# Editing a nanobody against a Parcubacteria phosphopantetheinyl transferase domain

The target is a 4'-phosphopantetheinyl transferase domain-containing protein from the Parcubacteria group, and the sequence here may be just one domain of it. The binding site, mostly helices and loops, mixes aromatic side chains with charged ones.

Target sequence: MVGIDIIKIDRFRGFRREEYGFWRNVFTHDEWGGAFASAFPARRLAGVFACKEAVMKAVGSSYLGRFDKISVNSDTSGKPFVRLSDDDVEVSVSISHEKEYAVAFAIKIN

The binder starts as this 120-residue nanobody: QVQLVESGGGLVQPGGSLRLSCAASGFTFRTSVNSWVRQAPGEGFEWVSSIYPGGFTTDGDSAKGRFTTSRDDAKNTLYLQMSNLQPEDTGVYYCATLWRDDDDEIEPSWGQGTQVTVSS

Predicted starting complex, target first:
């Protein structure tokens, strides 16, 4: 299965670091912390968010609406990958940014 | 005890409109993440939309431009306003929530669903 998602970065520009308690059902602590440690927090949050939505579309079923089952990480080269709650589900992802948008692609490998 | 009760489903003609409600109780609604999910007869579940704290919303591909999701934190109620309904929109519509219990553990909950039928 394949999922793609696009979201405007501007939707995240009003987010403040102190508001994690308000958003912690959507973002993990590491995702939030990593975004606000970056030069462009809104851009990073938008990428993570689009990635989670793309994964939900690609996997479907028990992942629909389950932001808590999906964490977005980066490898040592900065390339994104996801960790899913179910170890028998594997997904490959890609995140890109263009001007005012973040775009994410997810493909269910198994 | 957490409860999610969907209502407002029914039979409508193609092109019609319908407003679904999801009444929530038993948890802190203001910070919950709420989604509408639907299931057509004989099909899997499809994500319709999600609404986040503060009223931030995202829509699934089938909902874009036709459906509007909103929340009323004072009434602990989630809404789905559907317009230009088509037979493909027929199915059971569920509200689903992510919330935190007294031990600060994240929990999913689902309602029982409400039937939407779009037919001539």
């Amino acid at each position: 299965m394949v999922g793609i998602d696009i979201i405007k970065i501007d939707r995240f520009r009003g987010f403040r670091r102190e508001e994690y308690g308000f958003w912690r059902n959507v973002f993990t602590h590491d995702e939030w912390g990593g975004a606000f440690a970056s030069a462009f927090p809104a851009r990073r949050l938008a990428g993570v968010f689009a990635c989670k939505e793309a994964v939900m579309k690609a996997v479907g079923s028990s992942y629909l609406g389950r932001f808590d089952k999906i964490s977005v990480n980066s490898d040592t080269s900065g390339k994104p990958f996801v960790r899913l709650s179910d170890d028998d589900v594997e997904v490959s992802v890609s995140i890109s940014h263009e001007k005012e948008y973040a775009v994410a692609f997810a493909i269910k490998i198994n | 005890q957490v409860q999610l009760v969907e209502s407002g489903g029914g039979l409508v003609q193609p092109g019609g409109s319908l407003r679904l409600s999801c009444a929530a109780s038993g948890f802190t609604f203001r910070t919950s993440v709420n989604s509408w999910v639907r299931q057509a007869p004989g099909e899997g579940f499809e994500w319709v939309s999600s609404i986040y704290p503060g009223g931030f919303t995202t829509d699934g591909d089938s909902a874009k431009g036709r459906f509007t999701t909103s929340r009323d934190d004072a009434k602990n109620t989630l809404y789905l306003q559907m317009s230009n309904l088509q037979p493909e929109d027929t199915g059971v519509y569920y509200c689903a929530t992510l919330w935190r219990d007294d031990d600060d553990e994240i929990e999913p909950s689902w309602g029982q669903g409400t039937q939407v039928t779009v037919s001539s």

Numbering is sequential along each chain, not an antibody scheme. All structures and outcomes here are computed, not measured.

In the starting model, the binder's CDR2 loop sets Y52, P53 and F56 against an aromatic patch that includes the target's F22, W23 and F49. CDR1 meets target F22 and N25, CDR3 reaches R24, R66 and D68, and the framework touches E53, K57 and L64. Each variant is made from, and compared with, the parent sequence, meaning the best design so far.

## G54K

Is G54K affinity-enhancing, affinity-reducing or neutral? It is predicted to be strongly enhancing. The CDR2 glycine only grazes the target's F22, whereas lysine lies against that ring and forms a salt bridge with target E19. A long hydrocarbon stem with a positive tip seems well suited to an aromatic ring beside an acid. This variant becomes the parent sequence.

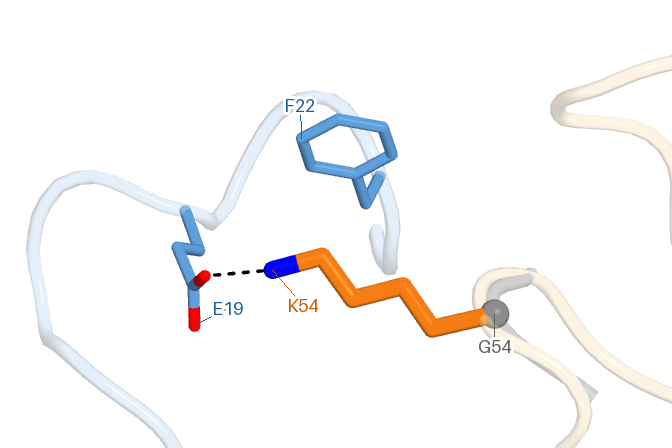
G54K beside target E19 and F22, with the old residue in gray, the new one in orange and the target's residues in blue. Each close-up shows one of several predicted models, with close polar atoms joined by dashes; the text follows the consensus of the predictions, so the two can differ.

## K54N

Would the K54N variant lose grip on the target? Yes, its predicted grip loosens sharply. Asparagine touches target W23 but gives up both the E19 salt bridge and the F22 contact, and binder F56 loses target I7. A short, neutral amide apparently does neither of lysine's jobs, so K54 stays.

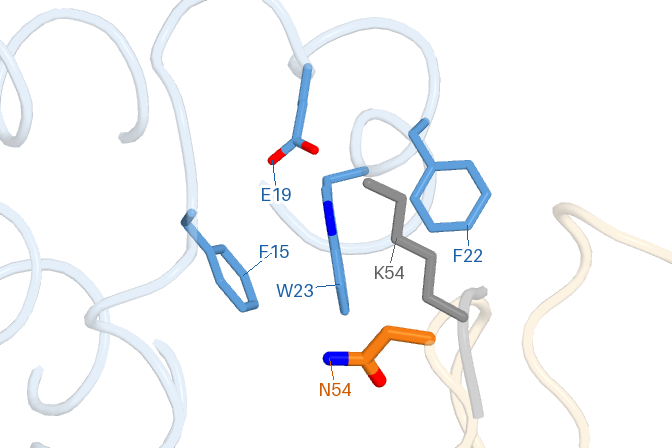
K54N with target F15, E19, F22 and W23.

## T31H

How does T31H affect recognition of the target? Predicted recognition is essentially unchanged. In CDR1, histidine rests on target F22 and makes a backbone hydrogen bond to target N25, just as threonine does. That bond needs no particular side chain, which may explain the tolerance. The parent sequence keeps T31.

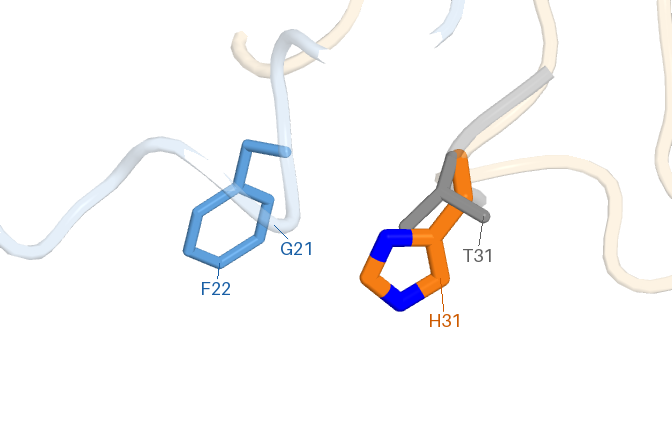
T31H next to target G21 and F22.

## S32P+K54R+F56M+L98P

Does S32P+K54R+F56M+L98P raise affinity, lower it or leave it alone? Predicted affinity falls steeply. The variant cannot be placed reliably on the target, so its contacts are unknown.

In the parent sequence, binder F56 nestles among target I7, R11, F12, F15, W23 and F49, K54 pairs with target E19, L98 leans on target R66 and D68, and S32 skims target N25. Losing the ring could cost packing, and the prolines could distort CDR1 and CDR3, but no single edit can be blamed. None is kept.

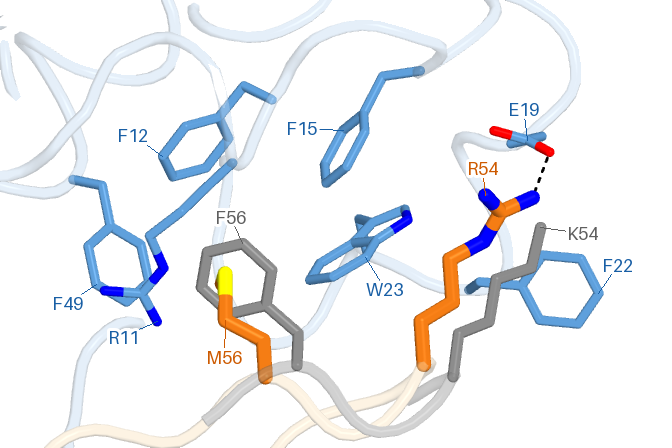
F56M and K54R among target R11, F12, F15, E19, F22, W23 and F49.

## L98Q

Would L98Q loosen the binder's hold? Yes, the modelled hold weakens. Leucine in CDR3 sits against target R66 and D68. Glutamine keeps the R66 contact and hydrogen-bonds to target D68 and the G65 backbone. Elsewhere, however, binder V33 loses target N25 and F67, and binder D61 loses its salt bridge to target K57. The new bonds seem not to repay those losses, and the edit is dropped.

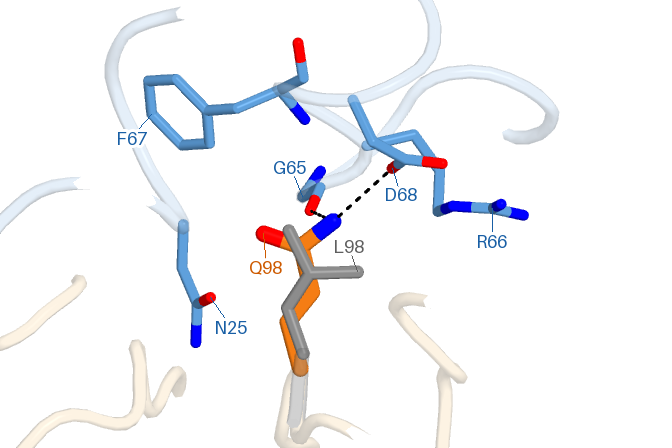
L98Q with target N25, G65, R66, F67 and D68.

## I106N

What does I106N do to recognition? Recognition is predicted to suffer badly. The CDR3 isoleucine lies against target N25 and D68, and with asparagine there is no dependable model of the complex. Lost packing is a possible cause, though there are no new contacts to check that against. The parent sequence is unchanged.

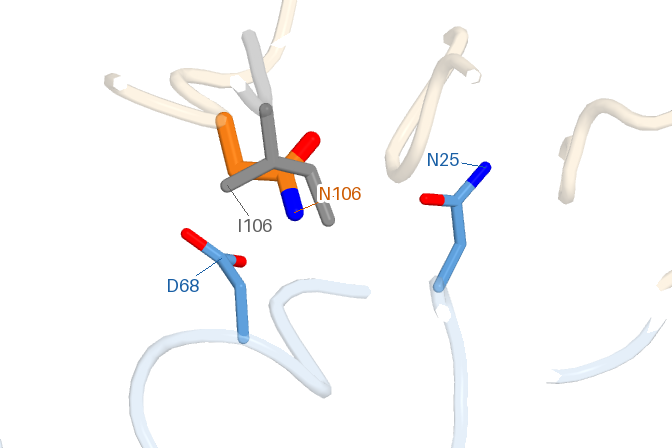
I106N near target N25 and D68, with the variant laid onto the earlier design's pose.

## L98G

Should L98G be classed as enhancing, reducing or neutral? It enhances predicted affinity. Glycine gives up leucine's packing against target R66 and D68 and merely brushes the surface. Meanwhile, binder T97 and R100 gain backbone hydrogen bonds to target R66 and R24 respectively, and binder W47 reaches target M56.

There are losses too: binder V33, Y52 and D61 part from target F67, V26 and K57 respectively. Removing the side chain may let CDR3 settle in a way that neither leucine nor glutamine allows. G98 joins K54 in the parent sequence.

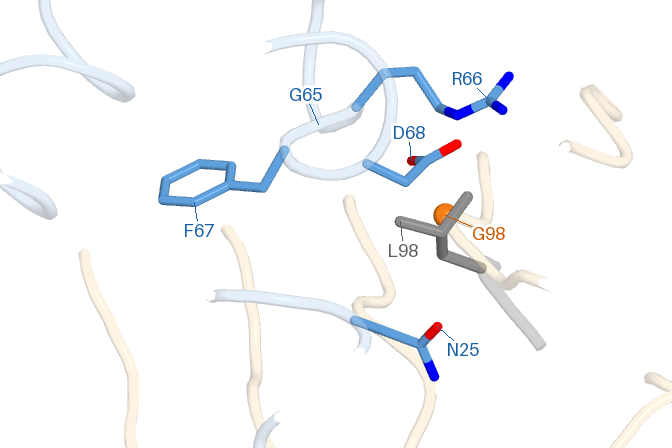
L98G facing target N25, G65, R66, F67 and D68.

## P53S

If P53S were made, would the grip slip? Yes, it is expected to slip a long way. Serine still touches target F22 and W23, as the CDR2 proline does, and adds a hydrogen bond to the F22 backbone, while binder T97 loses its bond to target R66. These contacts hardly explain so large a drop. Proline's rigid, nonpolar ring may shape the loop and suit the aromatic surface, and it stays.

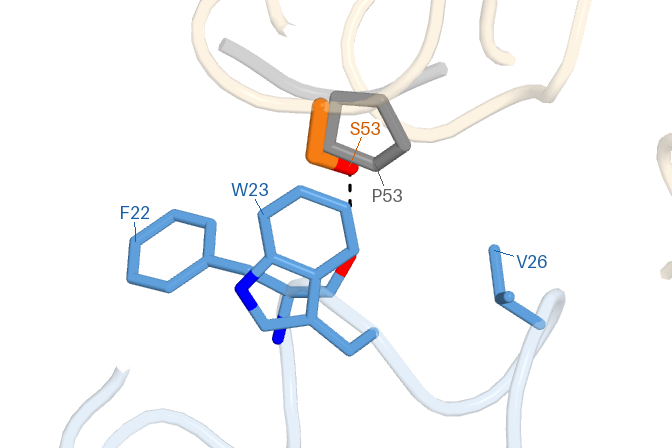
P53S against target F22, W23 and V26.

## Y52L+W99Y+I106D+P108E

How does recognition respond to Y52L+W99Y+I106D+P108E? It improves in the prediction. In CDR2, Y52 contacts target F49 and F67 and hydrogen-bonds to E53, while leucine makes purely nonpolar contacts with target W23, V26 and F49.

In CDR3, Y99 rests on target N25, which tryptophan only skimmed. D106 trades isoleucine's packing against target D68 and K69 for salt bridges with R66 and K69. E108 also pairs with R66, which proline scarcely reached.

Binder V33 and W47 gain packing, while the T97 and R100 backbone bonds and F56's contact with target I7 disappear. Matching acids to a basic patch plausibly helps, but the credit cannot be divided. All four edits enter the parent sequence.

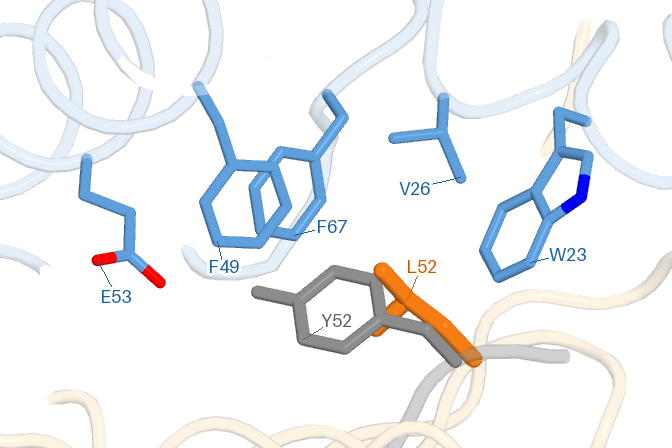
Y52L among target W23, V26, F49, E53 and F67.

## T31I+P53I+G98L+D106N

Is T31I+P53I+G98L+D106N a gain in affinity, a loss or neither? It is a large predicted loss. N106 hydrogen-bonds to target D68 but forfeits the salt bridges to R66 and K69. I31 keeps target F22 but loses R24 and the bond to N25, I53 retains proline's partners, and L98 adds contact with target N25, R66 and D68.

Binder R100 also ends up near the like-charged target R24. Poorer charge matching may contribute, though no edit is isolated. The set is discarded.

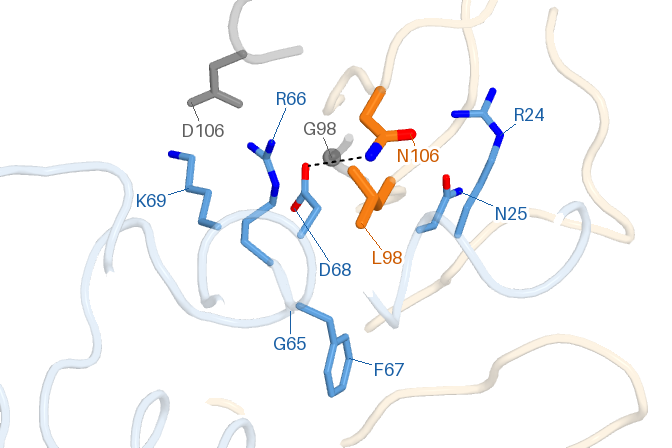
G98L and D106N with target R24, N25, R66, D68 and K69.

## L52I

Would L52I cost the binder some grip? Yes, the computed grip loosens. Both isomers touch target W23, V26 and F49, but with isoleucine the binder's neighbouring P53 and K54 lose contact with W23. Branching closer to the backbone may nudge CDR2 off that ring. L52 is retained.

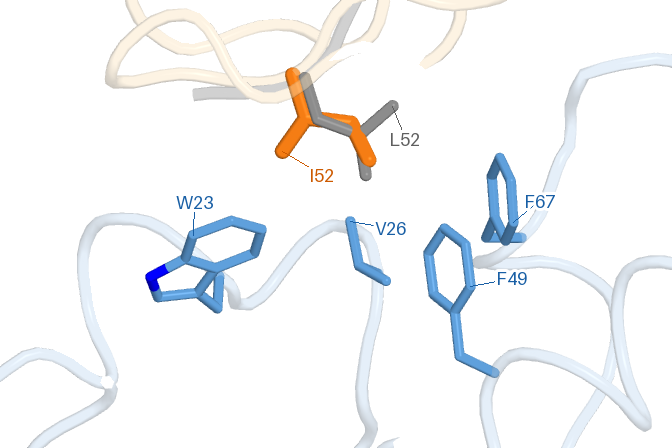
L52I beside target W23, V26, F49 and F67.

## S50Y

What happens to recognition with S50Y? Modelled recognition becomes much worse. The small CDR2 serine hardly reaches target G65 and F67. Tyrosine presses against both, along with M56 and L64, and bonds to the G65 backbone. However, the binder's V37 loses target L64, its W47 loses target E53 and K57, and its D106 approaches the like-charged target D68. The bulky ring probably displaces existing contacts, and S50 stays.

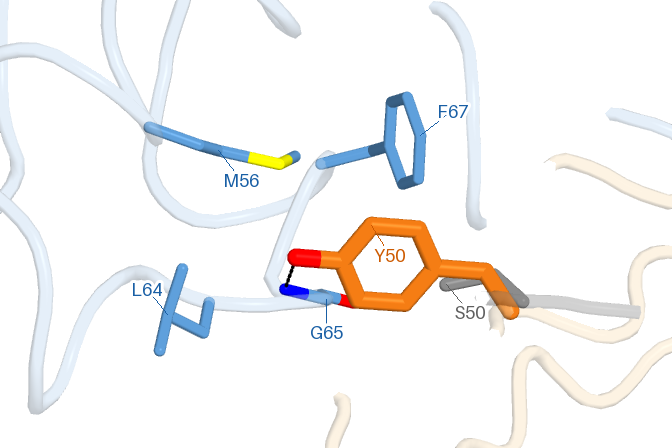
S50Y with target M56, L64, G65 and F67.

## S35D

Does S35D strengthen binding, weaken it or do neither? Predicted binding weakens. Aspartate at this CDR1 position sits against target G65, which serine only grazes. That contact alone does not explain the result, though placing a charge at the interface without a partner may be costly. The edit is not kept.

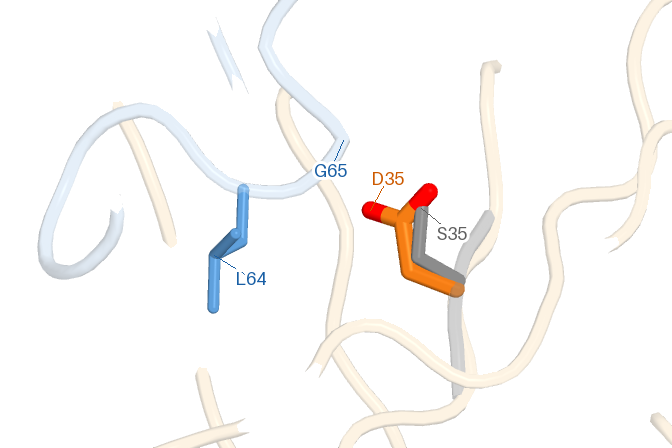
S35D near target L64 and G65.

## Y99S

Would the Y99S variant hold the target less firmly? No, its predicted hold is about the same. Serine gives up tyrosine's packing against target N25 and makes only glancing contact with N25, R66 and D68. This CDR3 ring therefore seems to contribute little. With no clear gain, Y99 remains.

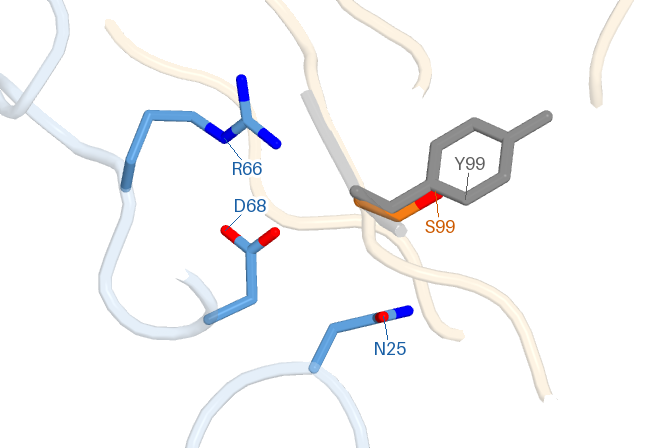
Y99S with target N25, R66 and D68.

## T31V

Does T31V change how well the binder recognises the target? Computed recognition looks much the same. Valine, similar to threonine in shape, loses the contact with target R24 but keeps F22 and the backbone bond to N25. As with histidine, threonine's hydroxyl appears dispensable. The parent sequence stands.

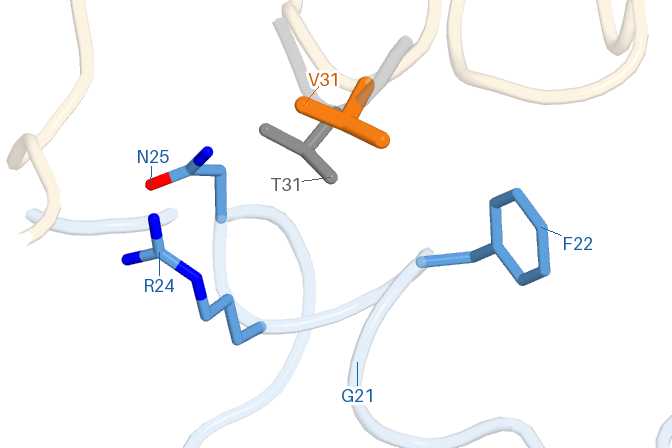
T31V beside target G21, F22, R24 and N25.

## S35G+P53A+G98N+Y99N

Where does S35G+P53A+G98N+Y99N fall: enhancing, reducing or neutral? It greatly reduces predicted affinity. G35 and N99 make no lasting contact, giving up a light touch on target G65 and packing against N25. A53 still meets target F22 and W23, and N98 gains packing against target R66 and a bond to D68.

Elsewhere, binder R30 and T31 come away from target F22, and binder W47 from target K57. The drop fits the earlier preferences for P53 and G98, but cannot be assigned to either. None of the edits is kept.

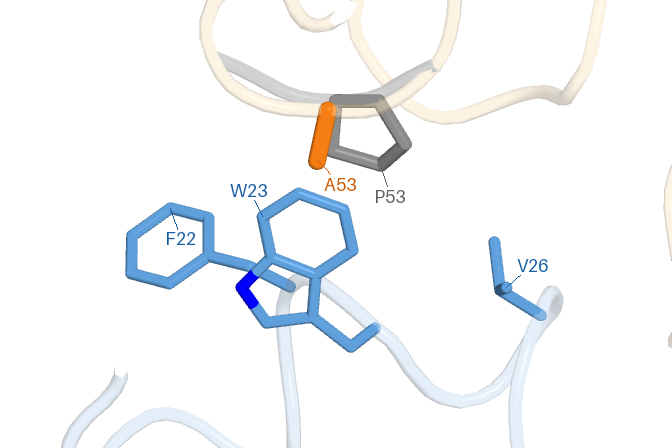
P53A against target F22, W23 and V26.

## S50G+P53D+K54R+F56E

Would S50G+P53D+K54R+F56E lose grip on the target? Yes, the predicted grip is far looser, and no trustworthy placement emerges. In the parent sequence, P53, K54 and F56 cover the target's aromatic patch, K54 pairs with target E19, and S50 makes little contact. Two acids probably suit that nonpolar patch poorly, especially near E19, although the edits cannot be separated. The variant is set aside.

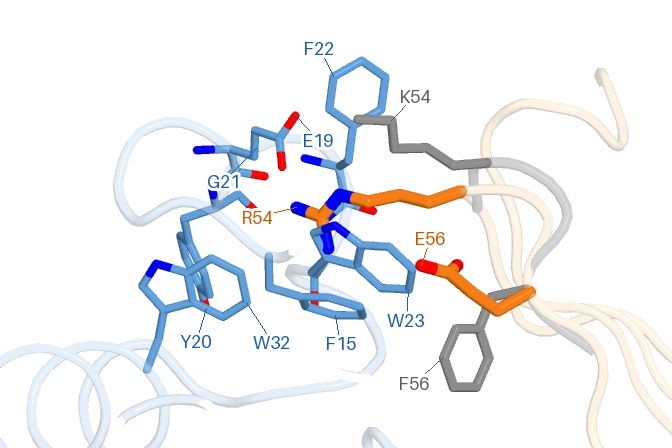
F56E and K54R near target F15, E19, F22 and W23, with the variant laid onto the earlier design's pose.

## What this target wants from a binder

The best design overall is Y52L+G54K+L98G+W99Y+I106D+P108E. It is predicted to bind far better than the start, with a confidently modelled interface.

Final sequence: QVQLVESGGGLVQPGGSLRLSCAASGFTFRTSVNSWVRQAPGEGFEWVSSILPKGFTTDGDSAKGRFTTSRDDAKNTLYLQMSNLQPEDTGVYYCATGYRDDDDEDEESWGQGTQVTVSS

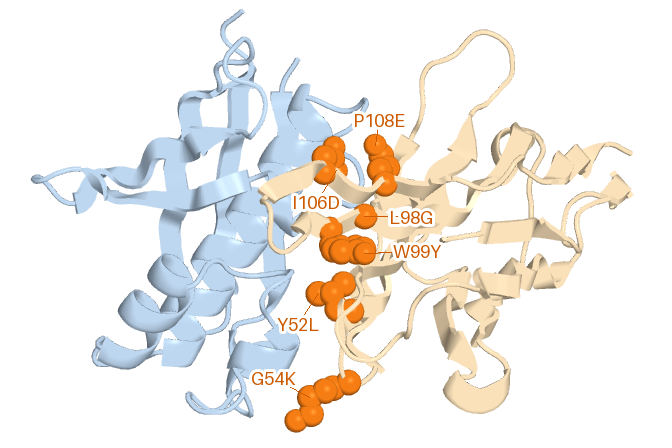
The final complex, with the target in pale blue, the binder in pale orange and side chains that differ from the start as orange spheres.

The predictions favor a CDR2 fitted closely to the target's aromatic patch. That means lysine at binder position 54 to reach target E19 and F22, proline at 53, and leucine over isoleucine at 52. Binder F56 sits among the target's rings and looks worth keeping, though it is never edited alone.

In CDR3, they favor glycine at 98 over leucine or glutamine. Acids at 106 and 108 complement target R66 and K69, with the caveat that they arrive alongside other edits. Binder positions 31 and 99 tolerate the single replacements tried. The framework also contributes, with binder V37 and W47 against target L64 and binder D61 paired with target K57.

The predictions argue against a bulky ring at binder position 50, aspartate at 35, asparagine at 54 or 106, and probably acids facing the aromatic patch. They also favor judging the whole interface over chasing a local hydrogen bond: L98Q, P53S and S50Y all add such bonds, and all lower predicted affinity.